# Designing an antibody Fv against ubiquitin-related modifier 1 homolog

The target is ubiquitin-related modifier 1 homolog from Dictyostelium discoideum: MKVKIELSGGLELLFDKKKVHEIEFSDKNEIPLKDLILYMRDNLLKERSELFVVDDTVRPGILVLINDADWELFGGISYNVEDKDTIIFISTLHGG

The starting Fv, numbered sequentially along its heavy (H:) and light (L:) chains: VH: EVQLVQSGAEVKKPGSSVKVSCKASGGTLSNYETSWVRQAPGQGLEWMGGIAGGYGKPNYAQKFQGRVTITADESTSTAYMELSSLRSEDTAVYYCARRPVRRSASTDRSWSWGQGTLVTVSS VL: NFMLTQPHSVSESPGKTVTISCTRSSGSFEASSYYWYQQRPGSAPTTVIYRGDDKNSGVPDRFSGSIDSSSNSASLTISGLKTEDEADYYCQSLDVITLYRVFGGGTKLTVL

Predicted complex (target, then binder):
């Protein structure tokens, strides 16, 4: 499966200034969003993990859009990411 | 692949209301976002508001806040837009557009557009 | 709130390439929130590009979307221009804070 991740609101600074990440998981048709977030922490994040992840979810003050919609429409952290999903993480309180 | 059929043209007097319907040929509203966009004669496209999912809260453009009501009926796969306190400048073609936001047979998460509904406001 | 600015009109000859710009006035830039629509006279809009650079099903390969976040702009490029490409083109983006959708003013493409 292929997923497009976009980081905004200064959050990209924690990821070596790379705003868009296209990730492929060859052996999967879906993954829990929680697992995607931890994958990002462990494999993509370059700096202070607590500015991105707290208790296996995004830090308070990070907005999450799944396919241009508020992630709460999908059950938030309980969502299972599907092939060709686009997920935007936006920091509203991050300084950097 | 999704076909959107809108209700027919309407002629309205100033101060009245209009309610336009948008019926989809398939899919559940909970997997879709529906937007309402209007186009005055010779003008561009103007977003009025939208609703994501069958139980999502509608979101209204500031210009229409207080005059527009957007609803959806999951059982009929139909979205509605009602515009009240009509004025002559509300004369326009009103479009609905729908896109999947999750679990769709289509791999495209792009907008499908209805045929448009002409609303003419005249005395 | 932000504005999307498009040129009012562009023109080019058949077989050539045209690029239509869409520049965001302020705020953060989310490349994945951009859409392009084609509208022929008397018709409803149709989607050409979604998510910044993904082509809608059935859109010819000569259409492409691109993003330049350093200039806060999205672009629609049409190569091998044909007379049937003559239409109005609109960009649209999402304000990720308010979840409002913002349209550009539209660009009239003339094929000479």
């Amino acid at each position: 499966m292929k997923v497009k991740i976009e980081l905004s609101g200064g959050l990209e600074l924690l990821f070596d200034k790379k705003k868009v990440h296209e990730i492929e998981f060859s052996d999967k048709n879906e993954i829990p969003l929680k697992d995607l977030i931890l994958y990002m922490r462990d494999n993509l994040l370059k700096e202070r993990s607590e500015l991105f992840v707290v208790d296996d979810t995004v830090r308070p003050g990070i907005l999450v859009l799944i396919n241009d919609a508020d992630w709460e429409l999908f059950g938030g952290i309980s969502y299972n990411v599907e092939d060709k999903d686009t997920i935007i993480f936006i920091s509203t309180l991050h300084g950097g | 692949e999704v076909q959107l059929v809108q209700s027919g043209a309407e002629v309205k007097k100033p101060g009245s209301s209009v309610k336009v319907s948008c019926k989809a040929s398939g899919g559940t509203l909970s997997n879709y976002e529906t937007s309402w966009v209007r186009q005055a004669p010779g003008q561009g496209l103007e977003w009025m508001g939208g609703i994501a999912g069958g139980y999502g809260k509608p979101n209204y453009a500031q210009k229409f806040q207080g005059r527009v009501t957007i609803t959806a009926d999951e059982s009929t796969s139909t979205a509605y837009m009602e515009l009240s306190s009509l004025r002559s400048e509300d004369t326009a073609v009103y479009y609905c557009a729908r896109r999947p936001v999750r679990r769709s047979a289509s791999t495209d998460r792009s907008w499908s557009w209805g045929q448009g509904t002409l609303v003419t406001v005249s005395s | 709130n932000f504005m999307l600015t498009q040129p009012h009109s562009v023109s080019e000859s058949p077989g050539k390439t045209v690029t239509i710009s869409c520049t965001r006035s302020s705020g953060s830039f989310e490349a994945s929130s951009y859409y392009w629509y084609q509208q022929r006279p008397g018709s409803a809009p149709t989607t050409v590009i979604y998510r910044g650079d993904d082509k809608n099903s059935g859109v010819p390969d000569r259409f492409s979307g691109s993003i330049d976040s350093s200039s806060n702009s999205a672009s629609l490029t049409i190569s091998g221009l044909k007379t049937e490409d003559e239409a109005d083109y609109y960009c649209q983006s999402l304000d990720v804070i308010t979840l409002y959708r913002v349209f550009g003013g539209g660009t009239k493409l003339t094929v000479l």

All structures and effects on binding described here are computed predictions, not measurements.

## H:glycine 54 to isoleucine, H:arginine 99 to glycine, L:glutamate 30 to isoleucine, L:tyrosine 100 to valine

H:Arg99 touches target Asn67 and Asp68, L:Glu30 hydrogen-bonds to target Ser8, and the others lack lasting contacts. Is this candidate expected to raise or lower affinity?

Neither, so the starting design remains the parent, the best so far. L:Ile30 rests against target Glu6 and Ile88, possibly offsetting the lost arginine contacts.

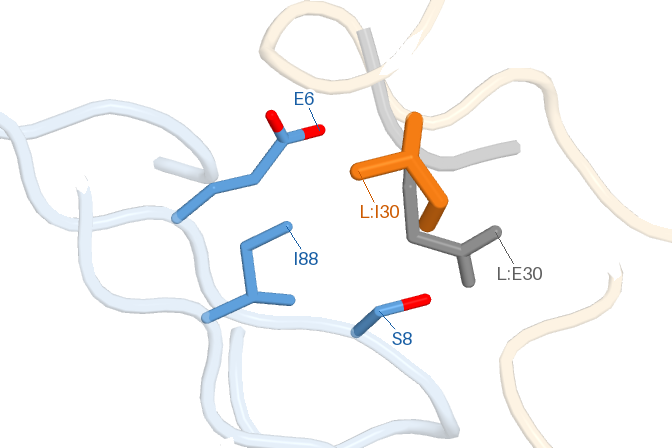
L:glutamate 30 to isoleucine, with the old side chain gray, the new one orange, and target Glu6, Ser8 and Ile88 blue. Each close-up shows one of several predicted models, with close polar atoms joined by dashes; a bond that most other predictions lack is treated as absent in the text.

## H:serine 106 to glycine, L:serine 28 to isoleucine, L:glutamate 30 to isoleucine, L:alanine 31 to serine

L:Ser28 grazes target Ser8, L:Glu30 bonds to it, and L:Ala31's backbone bonds to Glu6. H:Ser106 has no regular partner. Does predicted binding survive intact?

Yes, intact, and the parent stays. Both isoleucines reach target Ile90, but packing on Leu65 and Asp68 thins, perhaps cancelling the benefit.

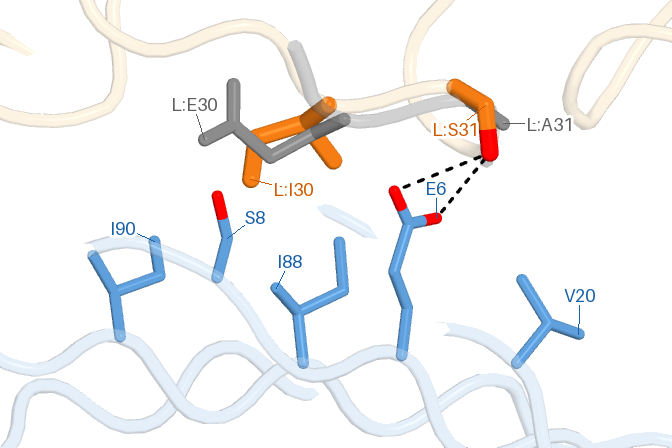
L:glutamate 30 to isoleucine and L:alanine 31 to serine, with target Glu6, Ile88 and Ile90.

## H:arginine 103 to lysine, H:arginine 109 to phenylalanine, L:serine 28 to glutamate, L:lysine 55 to arginine

Both arginines form salt bridges with target Glu82, and H:Arg109 also contacts Asp85 and Asn67. L:Ser28 grazes Ser8, while L:Lys55 is unengaged. Do these substitutions affect predicted binding at all?

Yes, they strengthen it, and this candidate becomes the parent. H:Lys103 pairs with target Asp83, H:Phe109 lies against Asn67, and L:Glu28 pairs with Lys19, although near the negative Glu12. The new charge pairs may help, but no single substitution can take credit.

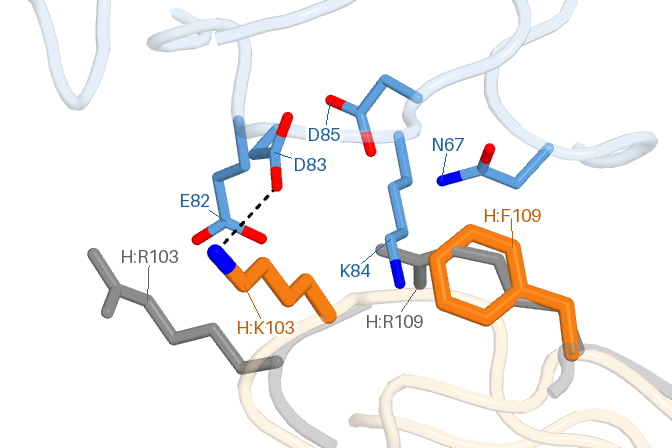
H:arginine 103 to lysine and H:arginine 109 to phenylalanine near target Asn67, Glu82 and Asp83, with the old binder overlaid on the new pose.

## H:valine 101 to histidine, H:arginine 102 to histidine, L:arginine 51 to valine

Both heavy-chain residues touch target Phe74, H:Arg102 pairs with Glu82, and L:Arg51 hydrogen-bonds to Lys84 and Thr86. After these substitutions, does predicted binding go down?

Yes, it goes down. The histidines still touch target Phe74, but the salt bridge becomes a hydrogen bond and L:Val51 hardly reaches Thr86. Weaker polar anchoring is a plausible cause.

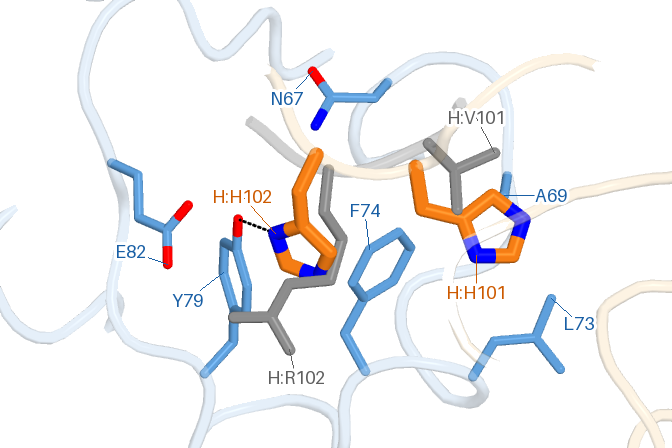
H:valine 101 and H:arginine 102 to histidine, with target Phe74, Tyr79 and Glu82.

## L:alanine 31 to serine, L:isoleucine 97 to phenylalanine

L:Ala31's backbone bonds to target Glu6, and L:Ile97 skims Leu63, Ile90 and Thr92. Is this pair expected to enhance or reduce affinity?

It is expected to reduce it. L:Ser31 adds a bond to target Glu6 and L:Phe97 meets Ile90, Thr92 and Gly96. Polar links lost elsewhere, to Lys4, Asp68 and Thr86, may outweigh these gains.

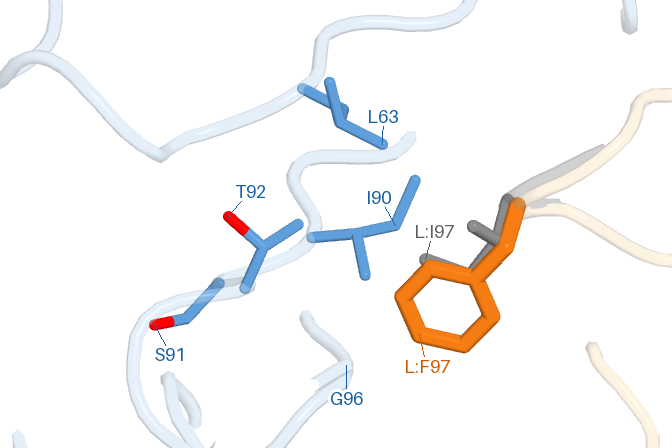
L:isoleucine 97 to phenylalanine, with target Ile90, Thr92 and Gly96.

## H:asparagine 31 to aspartate, H:alanine 52 to proline, H:lysine 103 to arginine, L:glutamate 30 to tyrosine

H:Asn31 is unengaged, H:Ala52 brushes target Leu73, H:Lys103 holds Glu82 and Asp83, and L:Glu30 contacts Glu6 and Ser8. Does modelled binding survive intact?

No, it weakens. H:Pro52 and L:Tyr30 add packing, but H:Arg103 loses the salt bridge to target Asp83 and approaches the positive Lys84, which may repel it.

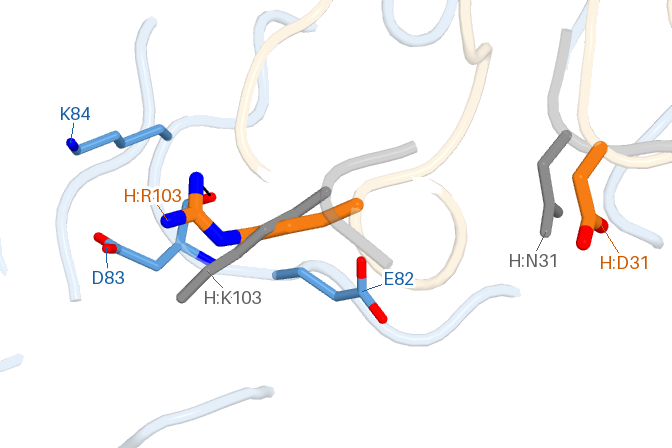
H:lysine 103 to arginine and H:asparagine 31 to aspartate, with target Glu82, Asp83 and Lys84.

## L:glutamate 30 to isoleucine, L:serine 33 to leucine

L:Glu30 contacts target Glu6 and Ser8, and L:Ser33 hydrogen-bonds to Asp68. Does this pair do anything to predicted binding?

Not really, it is neutral, and the parent stays. Both new side chains cover target Ile88, but the added hydrophobic contact may only repay the two hydrogen bonds surrendered.

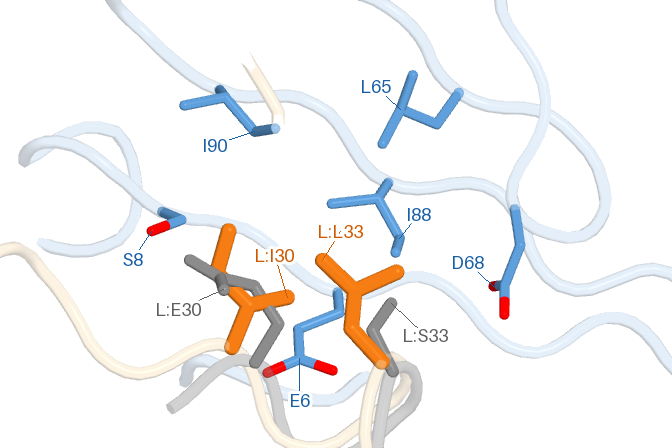
L:glutamate 30 to isoleucine and L:serine 33 to leucine, with target Leu65, Ile88 and Ile90.

## H:alanine 52 to valine, L:alanine 31 to serine, L:isoleucine 97 to phenylalanine

H:Ala52 brushes target Leu73, L:Ala31 bonds to Glu6, and L:Ile97 skims Leu63, Ile90 and Thr92. Does predicted binding fall after these substitutions?

No, it rises instead, giving a new parent. H:Val52 settles against target Leu73, L:Ser31 adds a bond to Glu6, and L:Phe97 meets Ile90 and Thr92. The light-chain pair alone does worse, so valine makes the difference here, probably by filling a hydrophobic gap beside the target's helix.

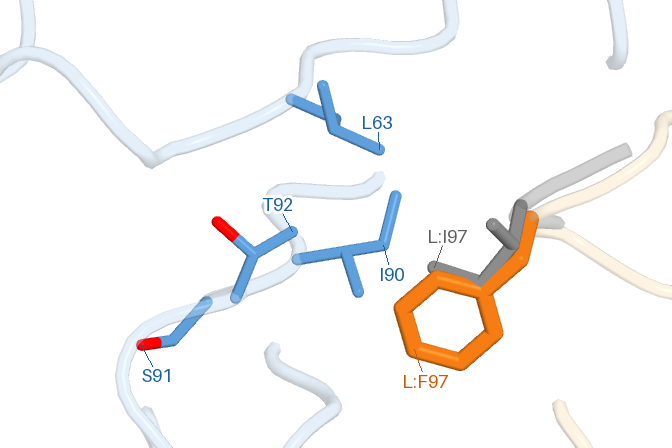
L:isoleucine 97 to phenylalanine, with target Leu63, Ile90 and Thr92.

## L:glutamate 30 to isoleucine, L:serine 33 to leucine, on the current parent

L:Glu30 still bonds to target Ser8 but now sits near Glu6's negative charge. L:Ser33 bonds to Asp68. Is the pair expected to enhance or reduce affinity here?

It is expected to enhance it, and both substitutions carry forward. L:Ile30 spans target Glu6, Ser8, Ile88 and Ile90, and L:Leu33 joins it on Ile88. Relief of charge repulsion may explain why a previously neutral pair helps this parent.

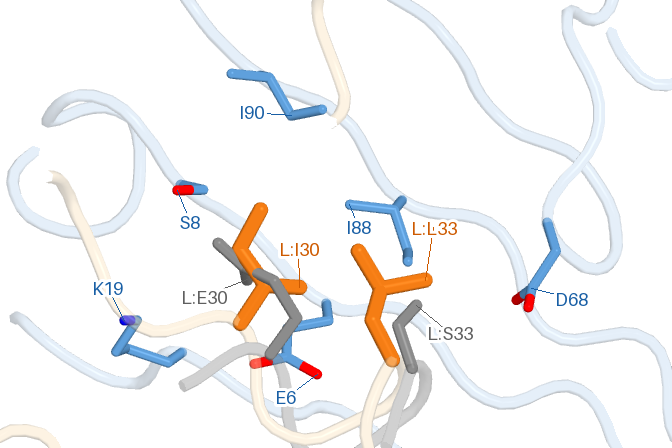
L:glutamate 30 to isoleucine and L:serine 33 to leucine, with target Glu6, Ile88 and Ile90.

## H:glycine 54 to isoleucine, H:threonine 107 to proline

H:Gly54 has no regular partner, and H:Thr107 grazes target Lys84. Does predicted binding come through intact?

Yes, unchanged, so the parent stays. H:Pro107 gains a backbone bond to target Lys84 and H:Ile54 remains unengaged, suggesting that both positions are peripheral.

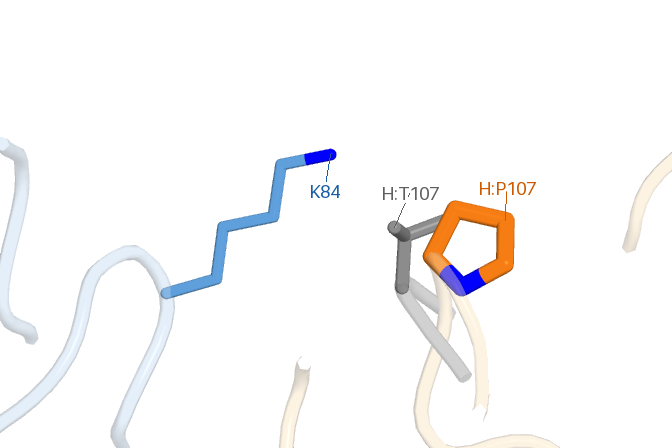
H:threonine 107 to proline, with target Lys84.

## H:arginine 99 to methionine, L:serine 31 to arginine

H:Arg99 contacts target Asn67 and Asp68, and L:Ser31 bonds to Glu6 through backbone and side chain. Does this candidate alter modelled binding at all?

Not really. H:Met99 still leans on target Asp68 and L:Arg31 keeps the backbone bond, so the lost side-chain bonds appear dispensable.

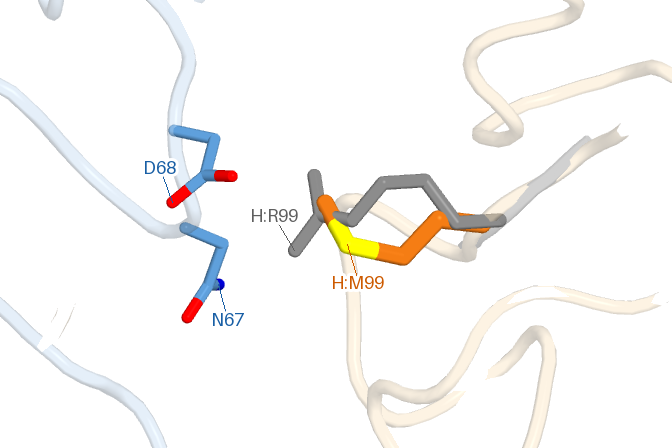
H:arginine 99 to methionine, with target Asn67 and Asp68.

## H:tyrosine 55 to glycine, H:threonine 107 to proline, L:tyrosine 100 to leucine

H:Tyr55 covers target Leu73 and Phe74, H:Thr107 grazes Lys84, and L:Tyr100 is unengaged. Does predicted binding drop?

No, it stays level. H:Gly55 scarcely reaches target Leu73 and the others make no lasting contact, suggesting that the H:Tyr55 ring contributes little.

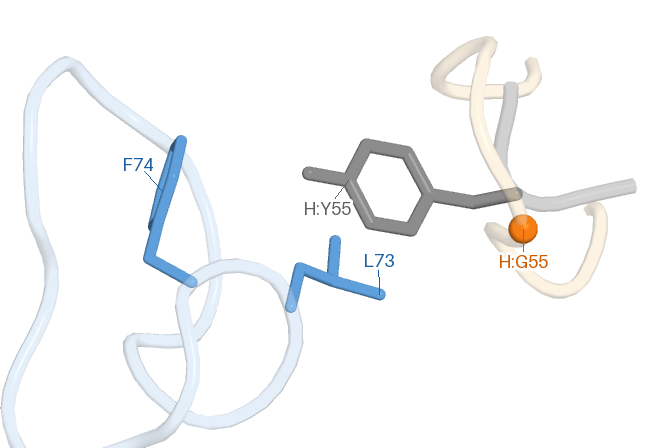
H:tyrosine 55 to glycine, with target Leu73 and Phe74.

## H:threonine 34 to valine, H:threonine 107 to proline, L:valine 96 to alanine

L:Val96 rests on target Leu65 and Ile90, H:Thr107 grazes Lys84, and H:Thr34 lacks a partner. Is this candidate expected to raise or lower affinity?

Neither. L:Ala96 only skims the hydrophobic patch and the others gain no contacts, so valine's packing seems nonessential.

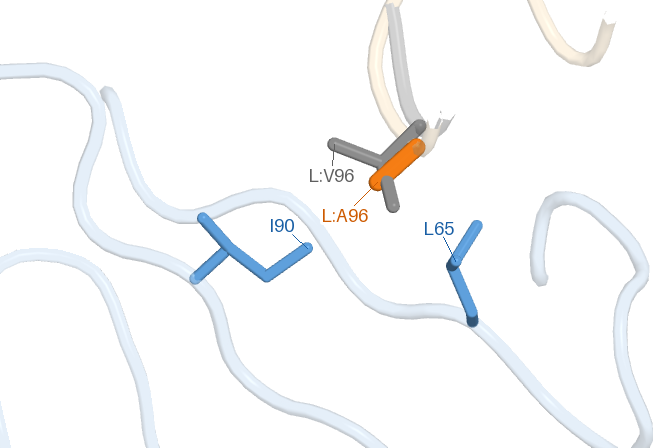
L:valine 96 to alanine, with target Leu65 and Ile90.

## H:lysine 103 to arginine, L:glutamate 28 to alanine

H:Lys103 contacts target Glu82 and Asp83, while L:Glu28 bonds to Ser8, Gly9 and Lys19. Does computed binding survive intact?

Yes, intact. H:Arg103 moves to target Lys84, and L:Ala28 gives up glutamate's bonds. Removing a negative charge near target Glu12 may compensate.

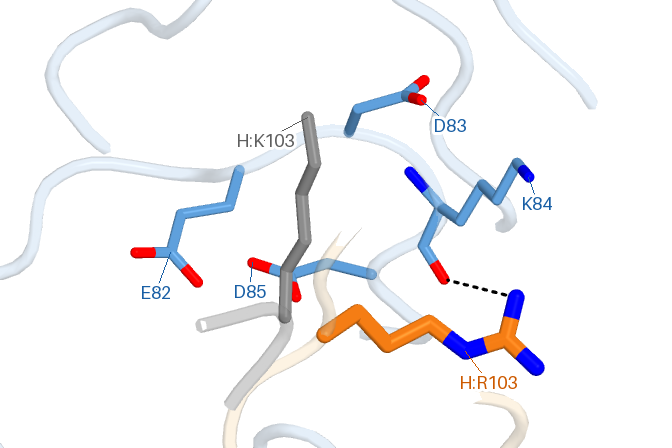
H:lysine 103 to arginine, with target Glu82, Asp83 and Lys84.

## H:tyrosine 55 to tryptophan, L:arginine 101 to tyrosine

H:Tyr55 covers target Leu73 and Phe74, and L:Arg101 forms a salt bridge with Asp68. Does this pair affect predicted binding?

Yes, it weakens it. H:Trp55 loses contact and L:Tyr101 hardly reaches target Asp68. Since glycine is tolerated at H:55, the lost salt bridge is the likelier cause, though tryptophan's bulk could contribute.

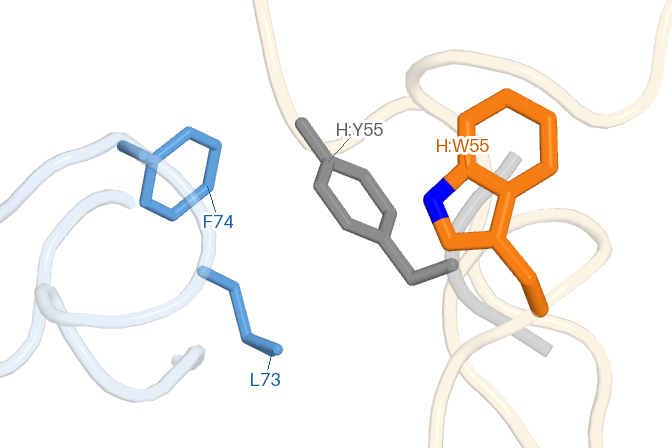
H:tyrosine 55 to tryptophan, with target Leu73 and Phe74.

## H:threonine 34 to valine, H:glycine 54 to isoleucine, H:tyrosine 55 to glycine, L:valine 96 to alanine

The first two are unengaged, H:Tyr55 covers target Leu73 and Phe74, and L:Val96 touches Leu65 and Ile90. Does predicted binding go down?

No, it holds level. Both shortened residues lose their packing, perhaps offset by L:Phe97 settling onto target Ile90 and Thr92.

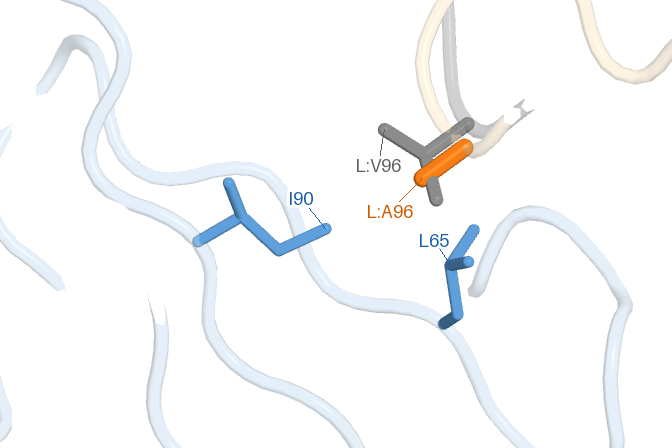
L:valine 96 to alanine, beside target Leu65 and Ile90.

## H:valine 101 to threonine, L:valine 96 to phenylalanine

H:Val101 contacts target Asn67 and Phe74, and L:Val96 touches Leu65 and Ile90. Is this pair expected to enhance or reduce affinity?

It is expected to reduce it. H:Thr101 keeps both contacts, while L:Phe96 keeps only target Ile90. Alanine at L:96 loses packing harmlessly, so excess bulk there, or threonine's polarity beside Phe74, seems a better explanation.

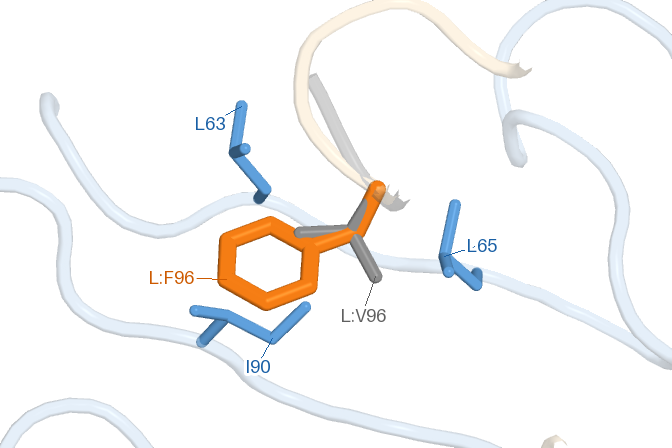
L:valine 96 to phenylalanine, with target Leu63, Leu65 and Ile90.

## H:valine 52 to isoleucine, H:arginine 99 to asparagine, L:isoleucine 30 to arginine

H:Val52 touches target Leu73, H:Arg99 contacts Asn67 and Asp68, and L:Ile30 spans Glu6, Ser8, Ile88 and Ile90. Does predicted binding survive intact?

No, it weakens. The binder shifts, leaving all three new residues with only glancing contacts. Charged L:Arg30 probably suits the target's isoleucines poorly, though its effect is not isolated.

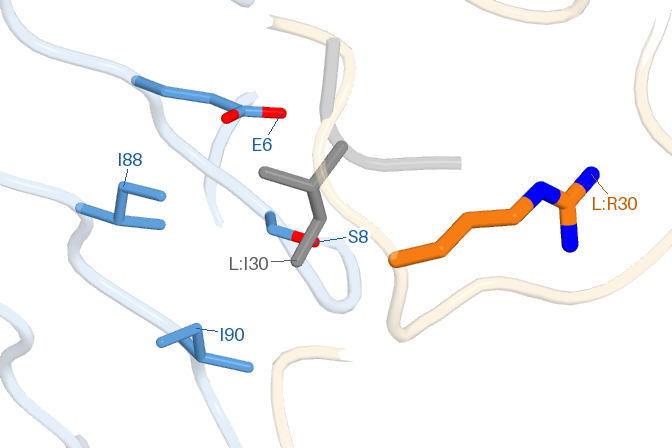
L:isoleucine 30 to arginine, with target Glu6, Ile88 and Ile90.

## L:isoleucine 30 to lysine, L:serine 31 to aspartate

L:Ile30 covers the patch around target Ile88 and Ile90, and L:Ser31 hydrogen-bonds to Glu6. Does this pair do anything to predicted binding?

Yes, it weakens it greatly. L:Lys30 bonds to target Ser8 but leaves the patch and approaches the positive Lys19. L:Asp31 pairs with target Lys4 but loses the bonds to the nearby, negative Glu6. Lost contacts and repulsion probably compound each other.

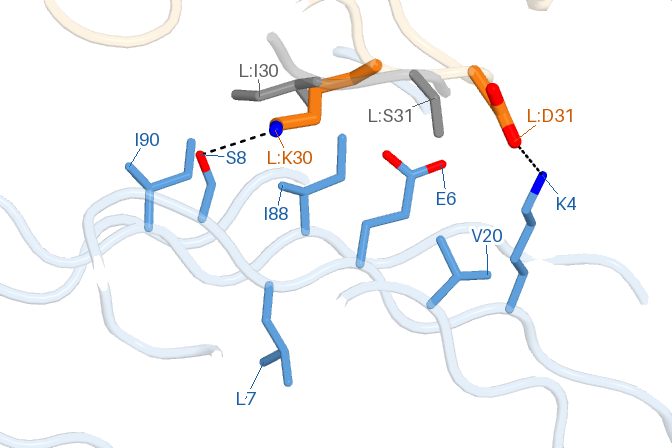
L:isoleucine 30 to lysine and L:serine 31 to aspartate, with target Lys4, Glu6, Ile88 and Ile90.

## What the target wants from a binder

The best design carries H:Val52, H:Lys103, H:Phe109, L:Glu28, L:Ile30, L:Ser31, L:Leu33, L:Arg55 and L:Phe97. Its interface is confidently modelled, and its predicted binding is far better than the starting design's.

Its sequence: VH: EVQLVQSGAEVKKPGSSVKVSCKASGGTLSNYETSWVRQAPGQGLEWMGGIVGGYGKPNYAQKFQGRVTITADESTSTAYMELSSLRSEDTAVYYCARRPVRKSASTDFSWSWGQGTLVTVSS VL: NFMLTQPHSVSESPGKTVTISCTRSSGEFISSLYYWYQQRPGSAPTTVIYRGDDRNSGVPDRFSGSIDSSSNSASLTISGLKTEDEADYYCQSLDVFTLYRVFGGGTKLTVL

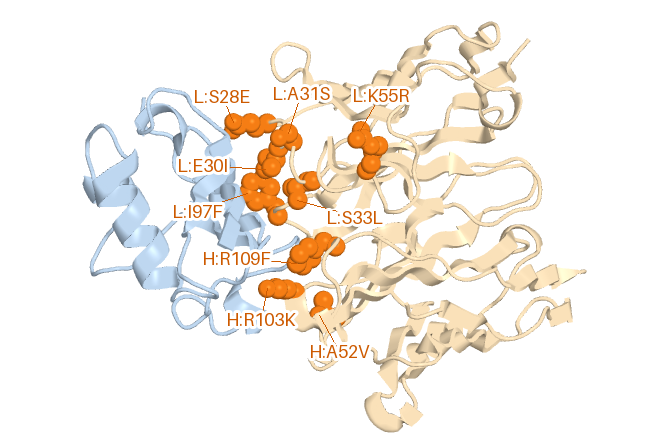
The final complex, with the target pale blue, the binder pale orange and the substituted side chains as orange spheres.

The predictions favor aliphatic side chains at L:30 and L:33 over the target strand bearing Ile88 and Ile90, and valine at H:52 against Leu73. These work in context, since the light-chain pair helps only once H:Val52, L:Ser31 and L:Phe97 are present.

Around that packing, they favor backbone hydrogen bonds from L:31 and L:32 to target Glu6, arginine at L:51 reaching Thr86, and positive residues facing the target's acidic loops: L:Arg101 at Asp68, and H:Arg102 and H:Lys103 at Glu82 and Asp83. H:34, H:54 and H:107 tolerate the substitutions tried, and H:55 and L:96 can shrink.

They disfavor candidates with positive charge at L:30, aspartate at L:31, a large ring at L:96, or loss of the arginines at L:51, L:101 and H:102, although each warning rests on substitutions made in combination.